A methionine on one of the target's β-strands lies at the center of this binding site, among nonpolar side chains and backbone groups, with charged residues around the rim. The target is an ATP-binding cassette domain-containing protein from Streptomyces, and the binder is a helical minibinder of 78 residues.

Target sequence: MGRDFGEEMNQDGEEIVVLEGAVHGKTIDSPSVICDVNLVVRKGIFLAVMGPRESGRTTLLRSLAGQVQLTSGFLWRAPEAHDAVLCGGEFDERALDGPPRLLLVDDAGPAQCTLLRAAVDDGRAVAAVATTDDVTGAAAADAVLFMRRGRVVDMVAGSNPARVRQCLRRVGGEPET

Starting binder: MKKRELSKREIEEEFLRIADELIRELGRISTETLLFKVVFNKAVEEFESRGYDTSLVKRNMRELYRLFKRRFRAFKAQ

Backbone model:
Amino acid sequence: MGRDFGEEMNQDGEEIVVLEGAVHGKTIDSPSVICDVNLVVRKGIFLAVMGPRESGRTTLLRSLAGQVQLTSGFLWRAPEAHDAVLCGGEFDERALDGPPRLLLVDDAGPAQCTLLRAAVDDGRAVAAVATTDDVTGAAAADAVLFMRRGRVVDMVAGSNPARVRQCLRRVGGEPET
Amino acid sequence: MKKRELSKREIEEEFLRIADELIRELGRISTETLLFKVVFNKAVEEFESRGYDTSLVKRNMRELYRLFKRRFRAFKAQ
């Protein structure tokens, strides 16, 4: 008898990272930085992550890279994800040398989003996940995930910058956060 | 102060409205479990923003998943 949800992990060999119920806090006494995050990264996909400051985006990327210890929940990474590239503003075409890898880019600008899109489309990257504040760059992704208070609270298909902007205002439009 | 309560019907109606919207837009590029959790979290936040007690929503997660799963799988079969 299968589970009620979350049981279809890697059935076709296309999933390369799975987070299920992922929770991470920096200390025992701190609020969690990510709270019950569920995410699957599949081969050939580019995901963008947006949200206000301290929504958990950087910690999400580090979790996908295997660089944080989850307080609870489950992380699984296919072999293709074990040598993932985790970059910030230094990301450029040099990261694409060698075999295709999972690319994780924190605080990606427009040019970096364009490069990630191209690299995923032409097979130089297995998949990509980027945090960004740039609406046009995020709209180039296959989907944009919106985080608030450590949770993914909305998701939209890419290619519609107006809708991306609307959702970003909703999750970051709370006064005096 | 006591928050407003939700009926099961109100929960299912709003949840399915959100589910149908997101499935239509994202069902081809997302997975069943990821999209369910996004729909669920979005529903909880919308109810909380309107002052409802969401404990019944959370207690009914399993039933909501069964409703979502039927919708998602019907969509994928098209």

All structures and outcomes here are computed predictions about the interface, not measurements.

Initially, binder L26 and S30 rest against that methionine, target M155, while the binder's second helix lies across the neighboring strand residues. Each mutant is compared with the parent, the best design up to that point.

## Mutant 1: N41D

With N41D, predicted binding is weaker than the parent's. Binder N41, in helix 2, hydrogen-bonds to the backbone of target V152. Aspartate has a similar shape but is charged, and its side chain cannot donate a hydrogen bond. That may explain the loss, although the mutant cannot be placed reliably on the target. N41 stays.

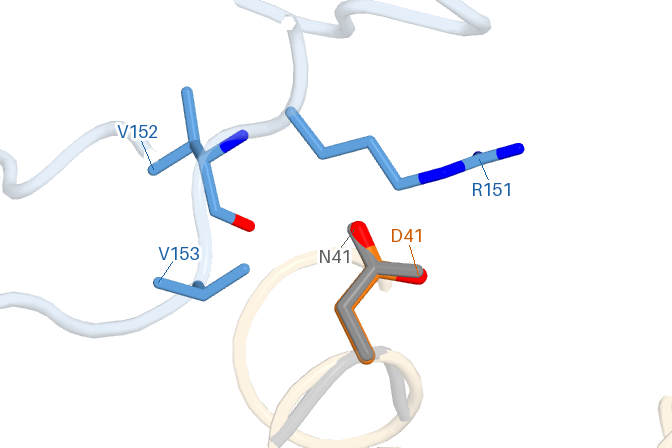
N41D laid onto the parent's pose near target R151, V152 and V153, with the old side chain gray, the new one orange and target residues blue. These views use one predicted model apiece and draw its polar contacts as dashes; the text goes by what most predictions agree on, which may be fewer bonds.

## Mutant 2: V38I + E45F

With V38I + E45F in helix 2, the binder is predicted to bind better. Isoleucine extends valine's contact with target D154 to V152 and M155. Phenylalanine gives up a salt bridge with target R148 and instead packs against R148, V153, R170 and V171. The pose shifts, bringing binder N41 against target V153 and lifting binder T31 off target V40. Broader nonpolar packing probably helps, but neither substitution can take sole credit. Both enter the parent.

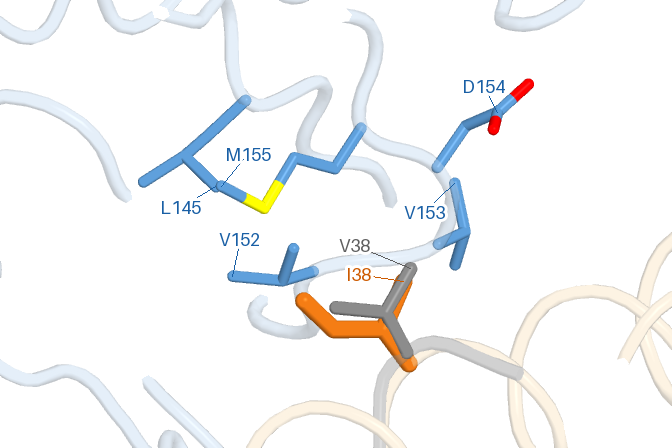
V38I with target L145, V152, V153, D154 and M155.

## Mutant 3: E25Q

For E25Q, computed binding remains about the same. Binder E25, in helix 1, forms a salt bridge with target R163, touches A157 and hydrogen-bonds to its backbone. Glutamine only grazes this area, so the charge seems dispensable when a similar polar group replaces it. The parent keeps E25.

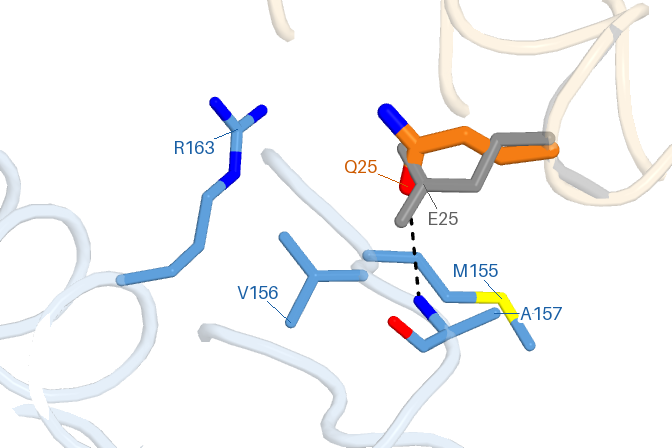
E25Q with target M155, V156, A157 and R163.

## Mutant 4: L26M + I38Y

The L26M + I38Y form is expected to grip the target less tightly. In helix 1, methionine keeps leucine's contacts with target M155 and A157 and adds A143. Tyrosine hydrogen-bonds to the backbone of target N38 but leaves D154. Binder K37 trades its salt bridge with target D36 for a hydrogen bond to N38, and binder N41 loses its packing on target V153. The bulky ring may unsettle helix 2, though the two effects cannot be separated. Neither substitution is kept.

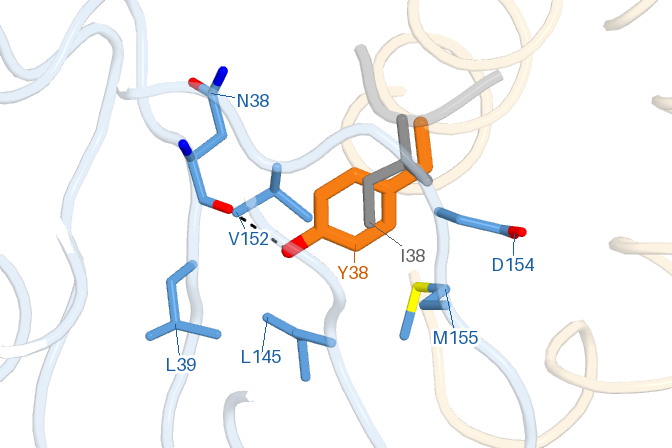
I38Y with target N38, L39, L145, V152, D154 and M155.

## Mutant 5: E25F

In the model, E25F seems to disfavor complex formation. Phenylalanine can reproduce neither the side-chain hydrogen bonding of glutamate nor its salt bridge with target R163. No dependable pose emerges, but the tolerance of glutamine suggests that bulk or lost polarity matters more than lost charge. E25 remains.

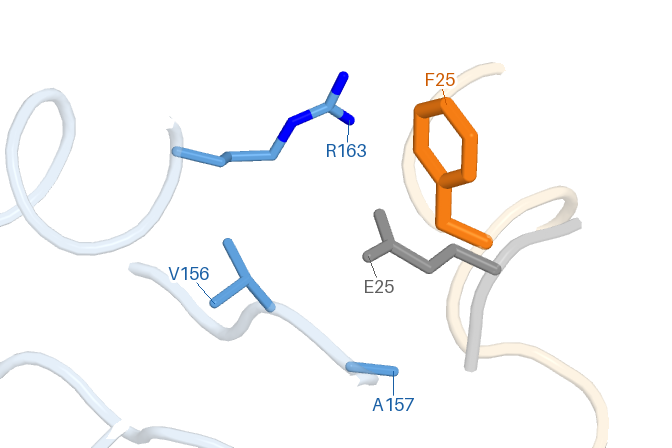
E25F with target V156, A157 and R163.

## Mutant 6: R73S

If R73S is made, the mutant is predicted to roughly match the parent. Neither arginine nor serine at this helix 3 position makes lasting contact with the target, which fits the neutral result. The parent is unchanged.

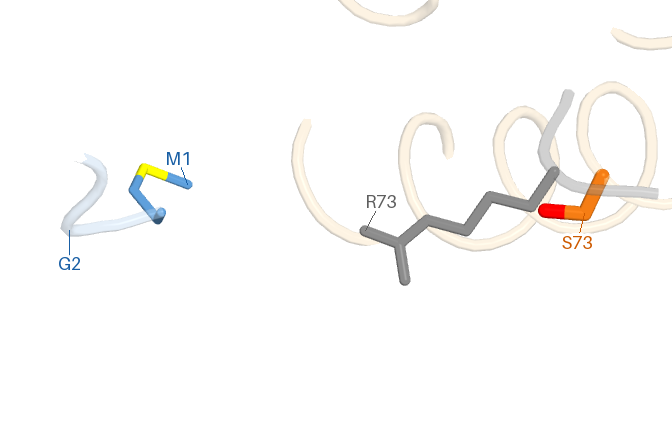
R73S with target M1 and G2.

## Mutant 7: F45Y

F45Y weakens predicted binding. The parent's ring lies against target V153, V171, R148 and R170. An added hydroxyl may be hard to fit or to solvate there, but the mutant's placement is too uncertain to confirm this. F45 is retained.

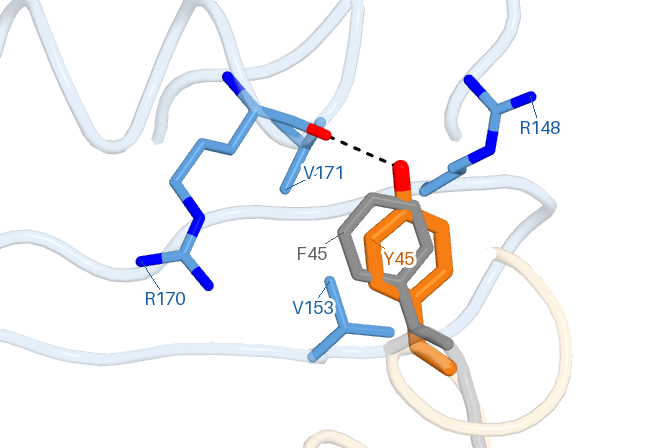
F45Y with target R148, V153, R170 and V171.

## Mutant 8: L34M

With L34M in place, the modelled binder binds far better. Leucine, early in helix 2, packs against target N38, whereas methionine reaches L39, V40 and M155. The pose shifts, and binder T31 regains target V40. The longer, flexible side chain appears to fit a hydrophobic patch that branched leucine fills poorly. This mutant becomes the parent.

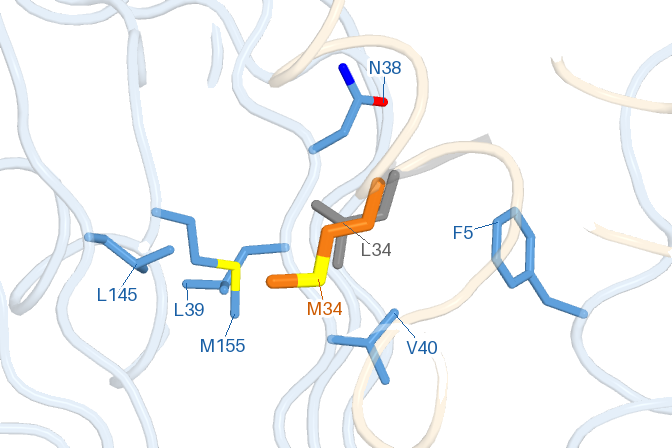
L34M with target F5, N38, L39, V40, L145 and M155.

## Mutant 9: N41D

When N41D is made in the new parent, computed binding deteriorates sharply. Asparagine bonds to the backbone of target V152 and packs on V153, while aspartate merely brushes these residues, D36 and R151. A new contact between binder T33 and target F5 does not compensate. As in mutant 1, a neutral hydrogen-bond donor seems important, and N41 stays.

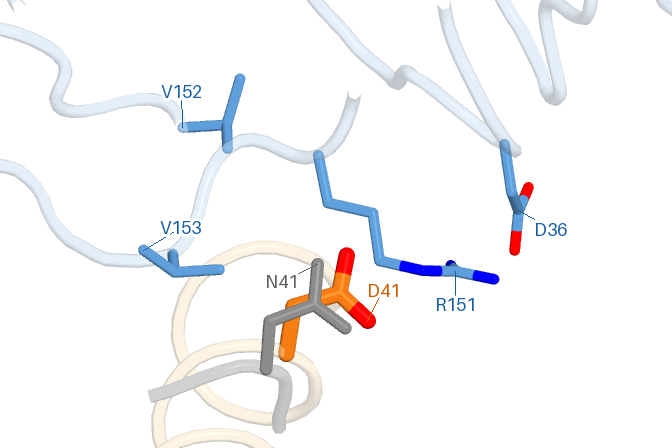
N41D with target D36, R151, V152 and V153.

## Mutant 10: E48Y

The E48Y form has a weaker predicted grip. Binder E48 has no persistent partner on the target, and tyrosine only skims P175 and E176 near the target's C-terminus. Binder E25 also stops packing on target A157, but these small changes do not clearly explain the result. E48 is kept.

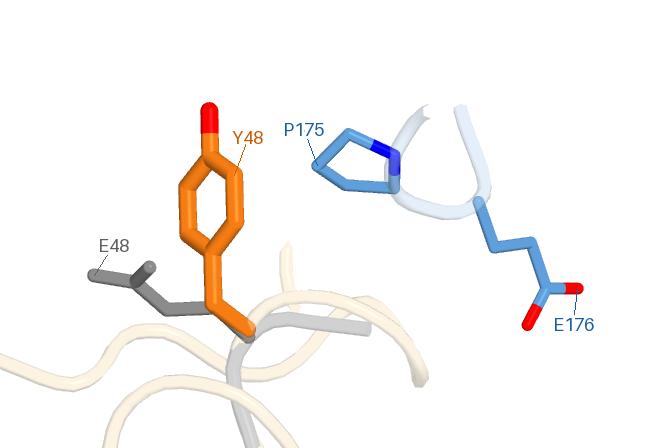
E48Y with target P175 and E176.

## Mutant 11: I29L + N41S

I29L + N41S is predicted to strongly disfavor the complex. In the binder's loop, both isoleucine and leucine lie loosely near target R42, I45, D142 and A143. Serine loses asparagine's bond to the target V152 backbone, perhaps because it is too short. The pose shifts, and binder E25 and T31 lose their packing on target A157 and V40, respectively. The aspartate mutants point suspicion at position 41, but I29L may contribute. Both are discarded.

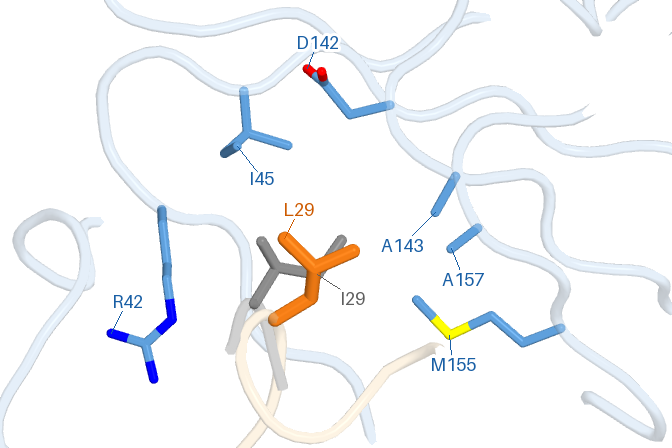
I29L with target R42, I45, D142, A143, M155 and A157.

## Mutant 12: M34D

If M34D is introduced, the parent is expected to be much the better binder. Aspartate touches target N38 and L39 and hydrogen-bonds to the V40 backbone, but gives up methionine's packing on V40 and M155. Binder E25 again slips off target A157. The new bond probably cannot repay the cost of putting a charge in a hydrophobic patch. M34 remains.

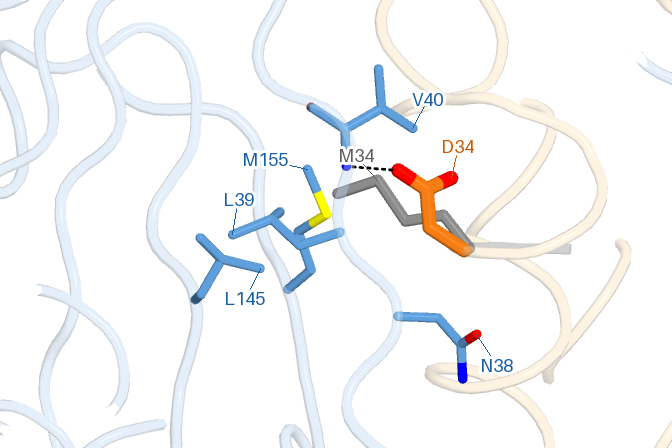
M34D with target N38, L39, V40, L145 and M155.

## Mutant 13: F45D

Under F45D, modelled binding is weakened. Aspartate restores a salt bridge with target R148 but loses the ring's contacts with R170 and V171. Despite the nearby arginines, broad nonpolar packing appears more valuable here than an ion pair. F45 stays.

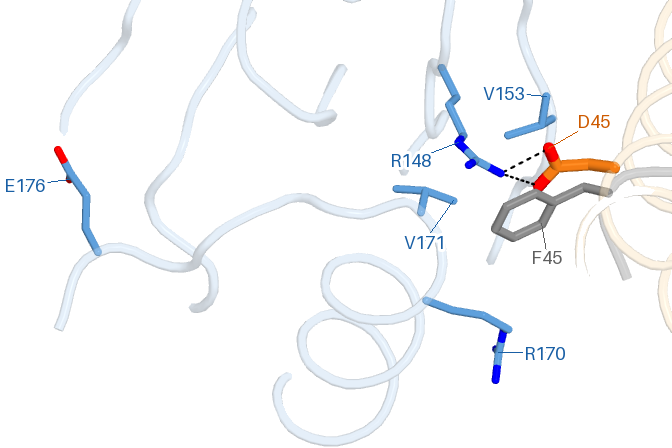
F45D with target R148, V153, R170, V171 and E176.

## Mutant 14: E25M + E48N

With E25M + E48N, the binder is predicted to bind far worse. Methionine packs on target V156 and A157 but forfeits the salt bridge with R163, while position 48 remains without a steady contact. Together with E25Q and E25F, this suggests that position 25 prefers a polar side chain, although E48N may share responsibility. Neither is carried forward.

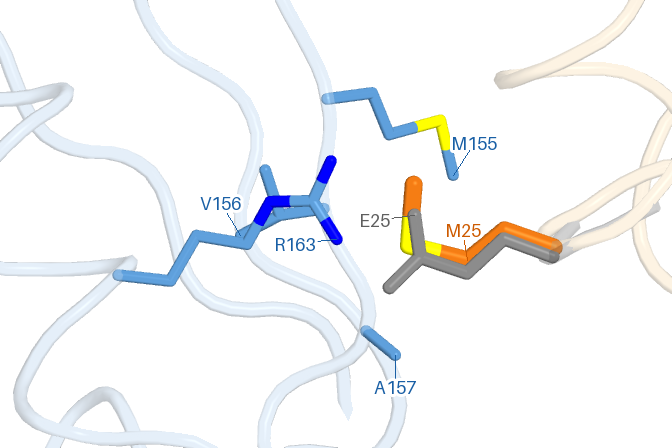
E25M with target M155, V156, A157 and R163.

## Mutant 15: L26N

For L26N, computed binding improves. Leucine packs on target M155, V156 and A157. Asparagine still touches M155 and adds hydrogen bonds to the backbone of M155 and A157, while binder I29 settles against M155. The amide probably satisfies backbone groups that leucine could only cover. This substitution is kept.

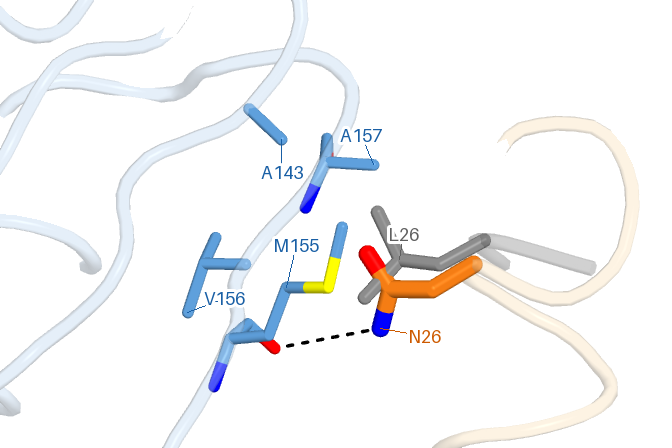
L26N with target A143, M155, V156 and A157.

## What the target wants

The best design carries L26N + L34M + V38I + E45F and is predicted to bind far better than the starting one, with a confidently modelled interface.

Final binder: MKKRELSKREIEEEFLRIADELIRENGRISTETMLFKIVFNKAVFEFESRGYDTSLVKRNMRELYRLFKRRFRAFKAQ

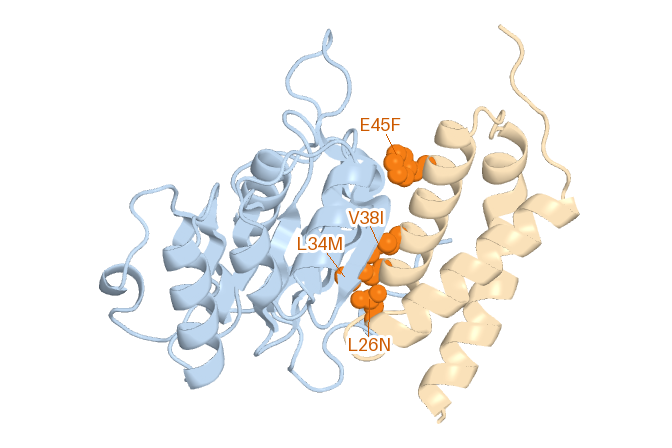
The final complex, with the target pale blue, the binder pale orange and side chains that differ from the start as orange spheres.

The predictions favor nonpolar packing along helix 2. Binder M34 covers target L39, V40 and M155, binder I38 meets target V152, D154 and M155, and binder F45 lies against target R148, R170 and V171. The case for I38 is less direct, since it is never changed alone.

They also favor neutral amides facing the target's strand backbone: binder N26 at M155 and A157, and binder N41 at V152. Position 25 appears to need a polar residue, with glutamate and glutamine about equal. Binder K37, K42 and E46 form salt bridges with target D36, D154 and R170, respectively, though their value is untested.

The predictions argue against aspartate at binder positions 34, 41 and 45, phenylalanine at 25, and tyrosine at 45 or 48. Methionine at 25, tyrosine at 38 and serine at 41 are also suspect, but appear only alongside other substitutions.